The surface this binder covers is a patch of short strands and adjoining loops on a bacterial YodC family protein. It mixes charged side chains, small polar groups and a few exposed hydrophobic residues. The binder is a nanobody, which meets the patch with its three variable loops, CDR1, CDR2 and CDR3, and part of its framework.

Target sequence: MYTRENQFNVGDIVRLKSGGPDMTVQSVEKSSTGLAIDAPREFNGYYICQWFAGKKLEKGRFPEESLESVNK

Starting nanobody: QVQLVESGGGLVQPGGSLRLSCVASGFTDSIDIVSETGWFRQAPGKEREGLSRIDNRPDGTTSYSDSVKGRFTISRDNAKNTVYLQMNSLKPEDTAVYYCARFEFDTTSEKYYDYWGQGTQVTVSS

Backbone model:
Amino acid sequence: MYTRENQFNVGDIVRLKSGGPDMTVQSVEKSSTGLAIDAPREFNGYYICQWFAGKKLEKGRFPEESLESVNK
Amino acid sequence: QVQLVESGGGLVQPGGSLRLSCVASGFTDSIDIVSETGWFRQAPGKEREGLSRIDNRPDGTTSYSDSVKGRFTISRDNAKNTVYLQMNSLKPEDTAVYYCARFEFDTTSEKYYDYWGQGTQVTVSS
């Protein structure tokens, strides 16, 4: 319910379903599952991904629903 | 240096309303930092209790404890680096010191940090 299983892992190669460059998952975003100070944190539906635009490293934050796996 | 400052507390009659503010300063905005802000309260002789949280997702996902759901609303204004707690239909049992807290996860170091304000007193009494 508050816990959601991530489809992709750090290091996976993904891309936007609409197109664009291959990206590496840098992190799986987590949020608190409860209100206690020490509440566990679990996948919240977002990833931080990185890719190169030419020589420049770019980063972006993407919802899982927008991503698909790239098998290489 | 990082800082959270609460304001907006005070004395109010039962059934009244108050709006608390939590102004954040000195925090680094980065895609590498995942953050959440929460409101907590502590009455004398009681454990500090979590009331509400808002995270940094674009839709501003929120959660509430059963004791305040329907009466309190958390919101944020990113342009002002401020998180609010609108408290309606206040009851004497809401009397407490209210704290905001910011929780950060640094995705590059994989470490958690929490930061707390000094608190603001809310007293609900006739």

Every structure and binding effect here is computed, not measured. Residues are numbered sequentially along each chain, not by an antibody scheme. Mutations are always in the nanobody, and each round applies them to the running best.

Round 1 tries P58D, and predicted binding is essentially unchanged. The CDR2 proline rests against target Y46, whereas the aspartate forms a salt bridge with target R61. Nearby, binder N56 loses its hydrogen bonds to that arginine, while binder R57 moves against it and pairs with target E29. Gains and losses may cancel, and the starting design stays in place.

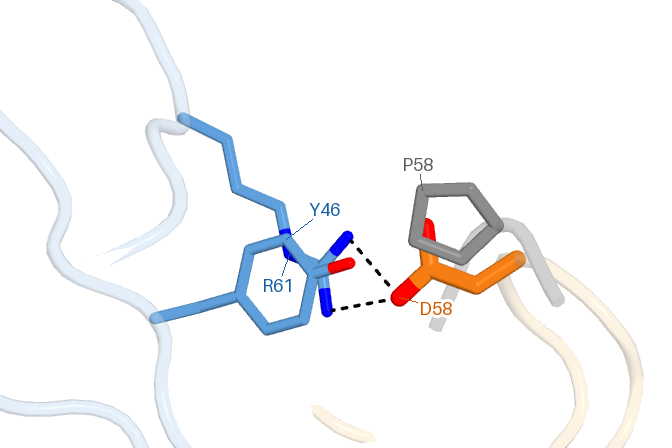
P58D beside target Y46 and R61, with the old side chain in gray, the new one in orange and target residues in blue. Only one of the repeated predictions is pictured each time, with dashes for its possible hydrogen bonds; some don't hold up in repeat predictions, and the text doesn't count them.

Round 2 combines T108R and D114V in CDR3, and the result is expected to be a stronger binder. The contacts offer no simple reason. T108 only grazes target Q26, the new arginine sits near the like charge of target K59, and neither residue at 114 holds a steady contact. Binder T107 does shift, hydrogen bonding to target S27 and leaning on E29, so the benefit may be indirect. Both mutations are carried forward.

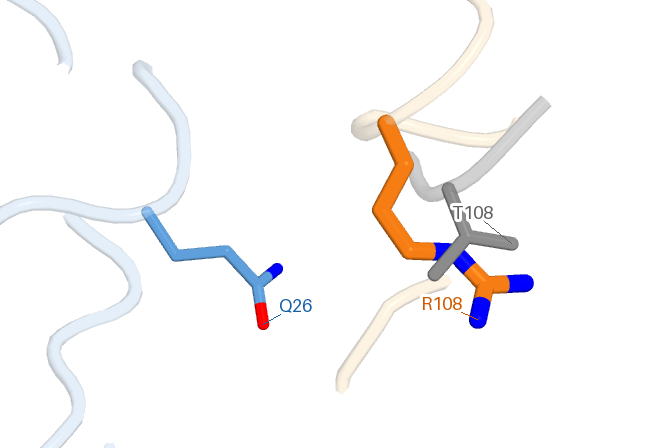
T108R shown with target Q26.

Round 3 makes R53S and F105L, and the variant scores far below the running best. R53 in CDR2 lies against target S32 and hydrogen bonds to it and to the backbone of target A36; the short serine just brushes target L35. In CDR3, F105 covers target K30 and R41, while leucine keeps only R41. Either loss of reach could be responsible, and both mutations are dropped.

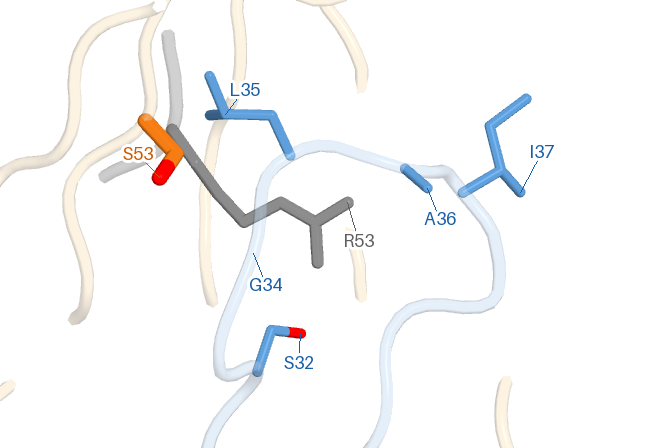
R53S among target S32, G34, L35, A36 and I37.

In round 4, R57K, F103Y and E110G are predicted to weaken binding greatly. Position 57 leaves target R61 for N44 and Y46, the tyrosine at 103 settles more fully on target I37, and glycine removes a faint contact with target K30. Binder D32 also loses its hydrogen bond to target Q26. Glycine may loosen CDR3, but the three effects cannot be separated, and none of the mutations is kept.

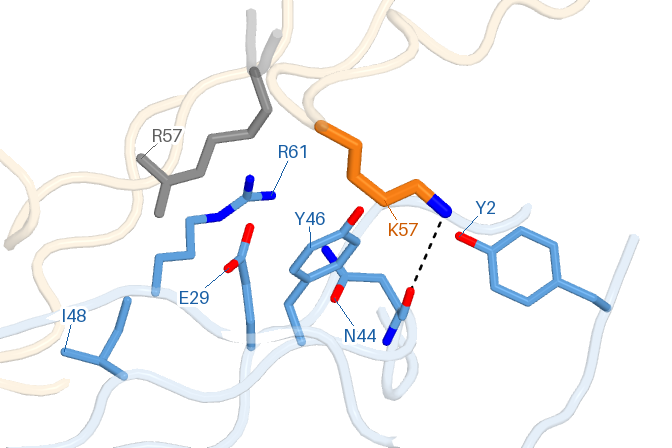
R57K with target E29, N44, Y46 and R61.

Round 5 tests I31W alone, giving what is expected to be a weaker binder. Both side chains at this CDR1 position lie on target I48, K59, G60 and R61. With tryptophan, however, binder T107 loses its hydrogen bond to target S27 and its contact with E29. The bulky ring perhaps displaces neighbouring loops while finding no new partners of its own. Isoleucine stays.

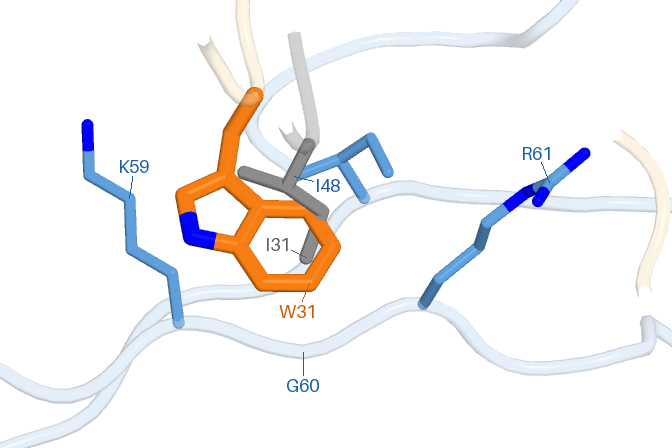
I31W against target I48, K59, G60 and R61.

E110Q, in round 6, scores below the running best. The CDR3 glutamate is at the edge of contact with target K30, while glutamine has no steady partner, and binder T107 again loses its links to target S27 and E29. Since glutamine is about the same size but neutral, the result suggests that attraction to the lysine matters even without close contact. E110 is retained.

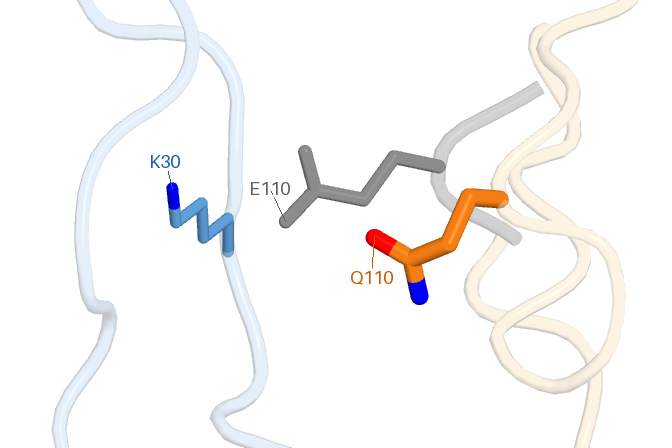
E110Q near target K30.

Round 7 returns to P58D, which is now predicted to strengthen binding. In this background the proline has no steady target contact to give up, and the aspartate gains its salt bridge to target R61 with no losses elsewhere. That may explain the difference from round 1: a mutation's value depends on what it displaces. D58 joins the running best.

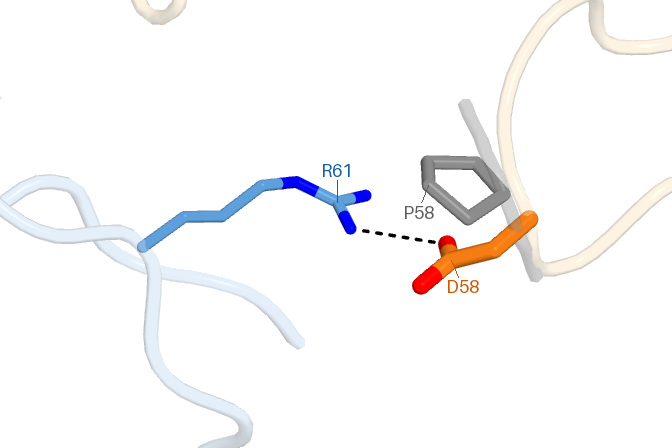
P58D next to target R61.

Round 8 brings R57D, E110D and Y112E, and the variant scores level with the running best. Position 57 trades a salt bridge with target E29 for one with R61. Position 110, by now bridged to target K30, keeps that pairing, and 112 exchanges aromatic packing on target R41 for a salt bridge. Exposed charges must shed water to pair, which may leave little net gain. The set is not adopted.

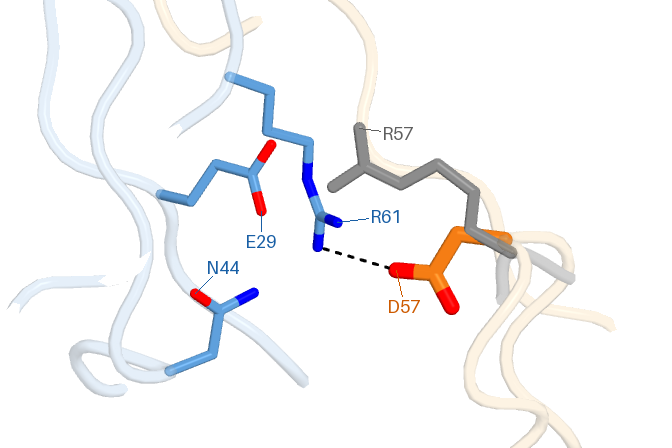
R57D with target E29, N44 and R61.

With T107V and K111R in round 9, predicted binding stays about the same. Valine has threonine's shape without its hydroxyl, so it loses the hydrogen bond to target S27 but still lies against S27 and E29. Neither residue at 111 engages the target steadily. The hydrogen bond therefore looks dispensable, and the running best is unchanged.

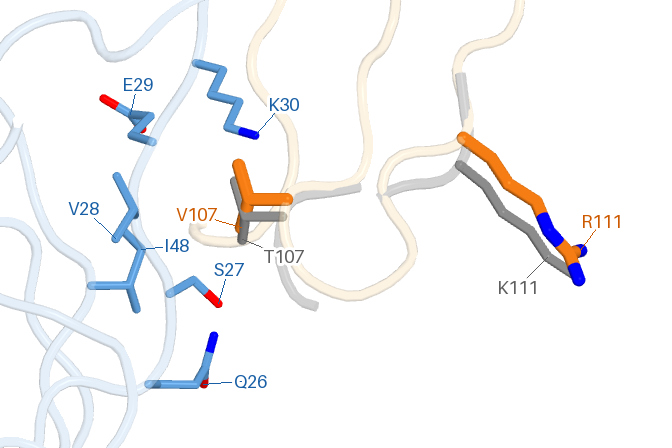
T107V and K111R with target Q26 through K30 and I48.

Round 10 makes D32T, R53Y and F105Q, and this design is expected to be a much weaker binder. D32 in CDR1 gives up a hydrogen bond to target Q26 and a salt bridge to K59. Tyrosine at 53 rests on target L35 in place of arginine's hydrogen bonds to S32 and A36. Glutamine at 105 hydrogen bonds to target R41 but leaves K30. With three sites disturbed, no single cause can be assigned, and all three mutations are discarded.

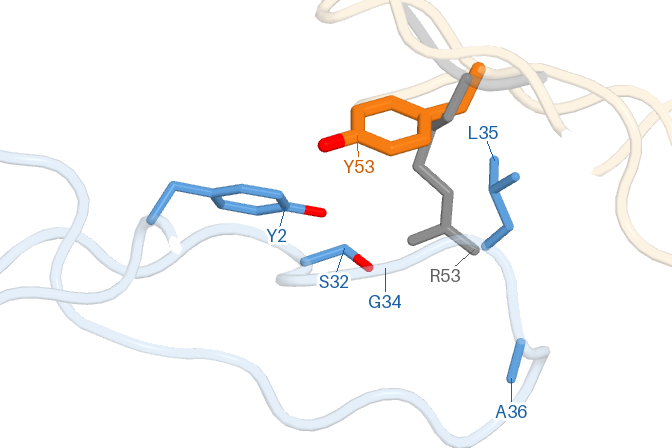
R53Y beside target S32, G34, L35 and A36.

Round 11 introduces F103I, T107S and Y112V, which together score above the running best. Isoleucine packs against target I37, which the phenylalanine only skims, and binder V114 now reaches I37 too. The smaller residues at 107 and 112 keep only light contact, with target S27 through E29 and with R41 respectively. Better hydrophobic enclosure of I37 is a plausible explanation, though no mutation is tested alone. All three go forward.

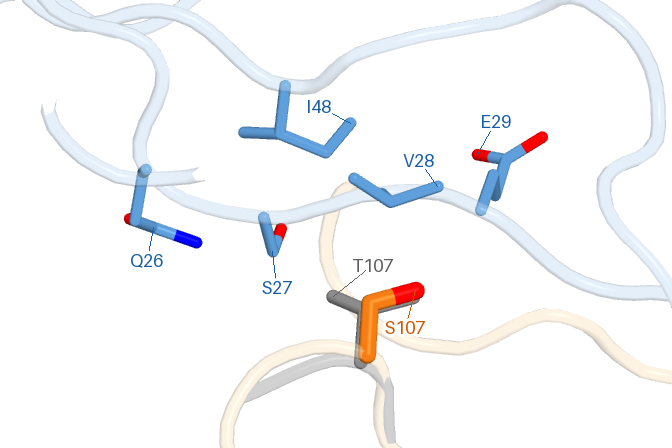
T107S alongside target Q26, S27, V28 and E29.

D32N and R108Y, in round 12, are predicted to weaken binding. Asparagine resembles aspartate in shape, yet loses both the salt bridge to target K59 and the hydrogen bond to Q26. Tyrosine at 108 removes a positive charge near K59 but scarcely reaches target Q26 and S27. Easing that repulsion ought to help, so the lost aspartate is the likelier cause. Neither mutation is kept.

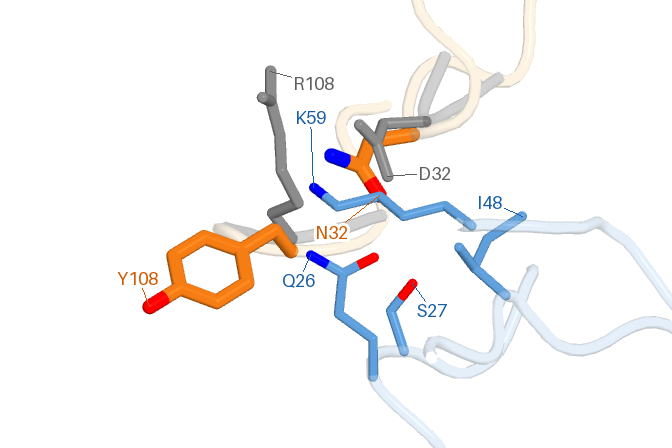
D32N and R108Y with target Q26, S27, I48 and K59.

Round 13 tries I103L, F105L and S107D, and the variant scores far below the running best. The leucines keep the same target partners, I37 for position 103 and K30 and R41 for 105, while aspartate, like serine, makes only glancing contact. The contacts do not explain so large a drop. An acid near target E29 could be unfavourable, or leucine may fit less well than the ring at 105. The running best stands.

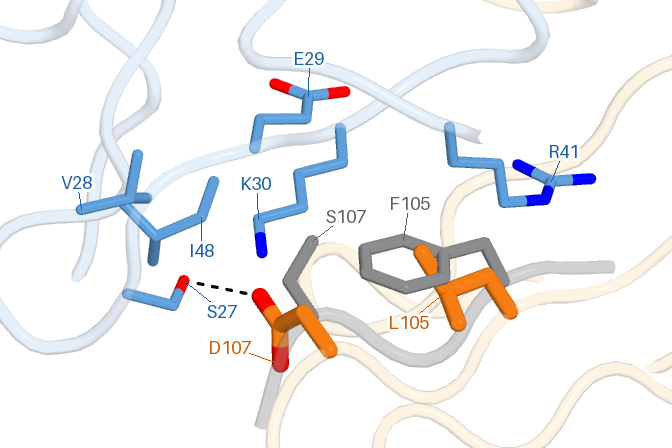
S107D and F105L with target S27, E29, K30 and R41.

Round 14 pairs I31Q with D32L, and a large weakening of binding is predicted. Glutamine retains only a loose touch on target I48 and K59 through R61, where isoleucine sits snugly. Leucine lies against target Q26 and I48 but cannot make aspartate's hydrogen bond or salt bridge. Reversing the hydrophobic and polar character of these neighbours seems to mismatch the surface, and the pair is set aside.

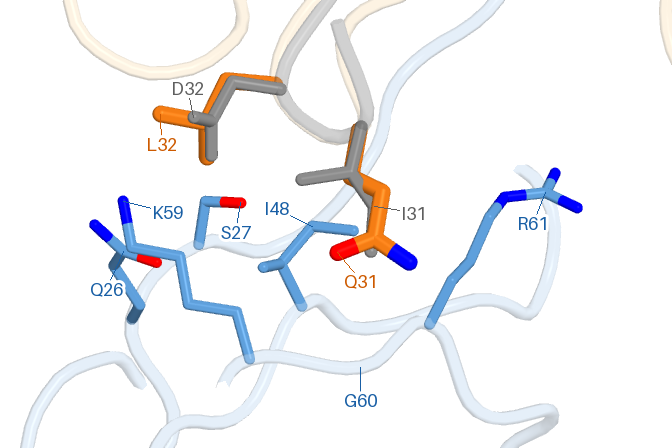
I31Q and D32L facing target Q26, I48, K59, G60 and R61.

In round 15, E36V, S107N and R108K yield what is expected to be a weaker binder. E36 in CDR1 hydrogen bonds to the side chain and backbone of target S32 and pairs with target R41; valine does none of this. Asparagine at 107 gains contacts with target E29 and the K30 backbone, but binder F105 and E110 both let go of K30. Lysine at 108 remains near target K59. The losses probably outweigh the gains, and the mutations are dropped.

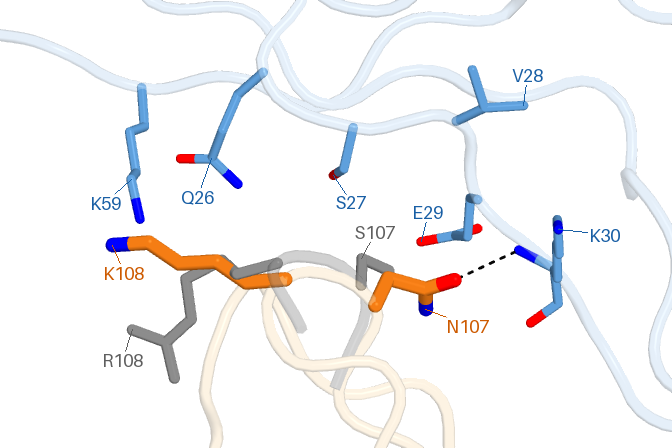
S107N and R108K with target Q26 through K30 and K59.

Round 16 tests I103W, which leaves predicted binding about where it was. Tryptophan keeps the packing on target I37 and adds a hydrogen bond to its backbone. The salt bridge from binder D58 to target R61, absent from the model of the running best, also reappears. Position 103 seems to have room for a large ring, but the added contacts bring no clear advantage, so isoleucine stays.

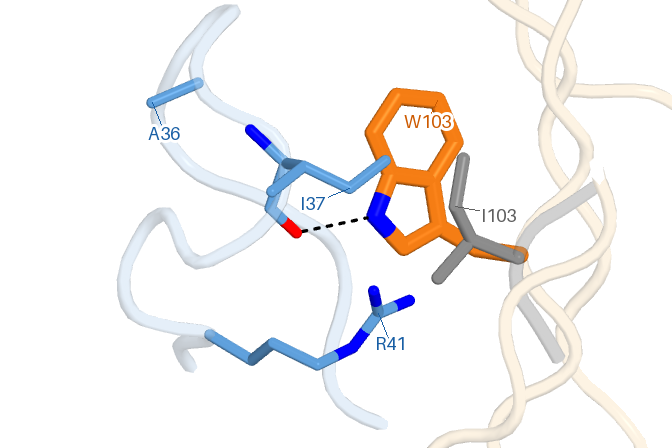
I103W beside target A36, I37 and R41.

The overall best is the design from round 11, carrying P58D, F103I, T107S, T108R, Y112V and D114V. It scores far above the start, and its interface is modelled with confidence.

Final nanobody: QVQLVESGGGLVQPGGSLRLSCVASGFTDSIDIVSETGWFRQAPGKEREGLSRIDNRDDGTTSYSDSVKGRFTISRDNAKNTVYLQMNSLKPEDTAVYYCARIEFDSRSEKVYVYWGQGTQVTVSS

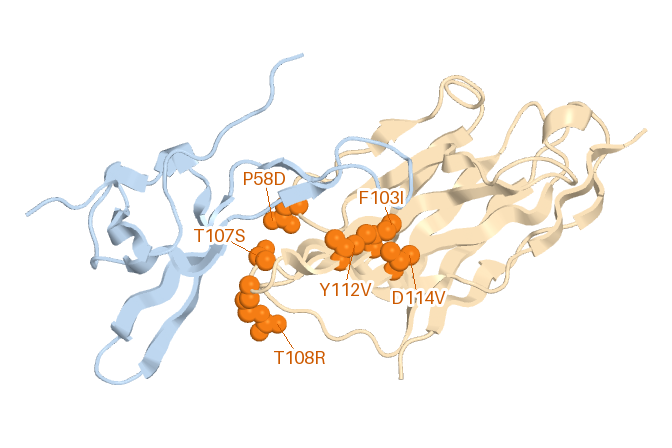
The whole final complex, with the target in pale blue, the binder in pale orange and side chains that differ from the start as orange spheres.

Against this target, the predictions favor hydrophobic packing flanked by well-placed acids. Binder I31 suits the patch formed by target I48 and K59 through R61, while binder F40, I103, V114 and W116 gather around target I37. Binder F105 lies across target K30 and R41, and the long binder R53 reaches target S32 and the adjoining loop backbone. Every variant replacing either of those two scores far lower, though always with other mutations present. The favored acids are D32 for target Q26 and K59, E36 for target S32 and R41, and E110 for target K30. Aspartate at 58 can help, but its benefit depends on the background and its bridge to target R61 comes and goes.

The predictions argue against tryptophan at 31, neutralising 110, and combinations that remove the acid at 32 or 36. Positions 103, 107 and 112 accept several side chains, but an extra hydrogen bond or salt bridge there should not be expected to strengthen binding automatically.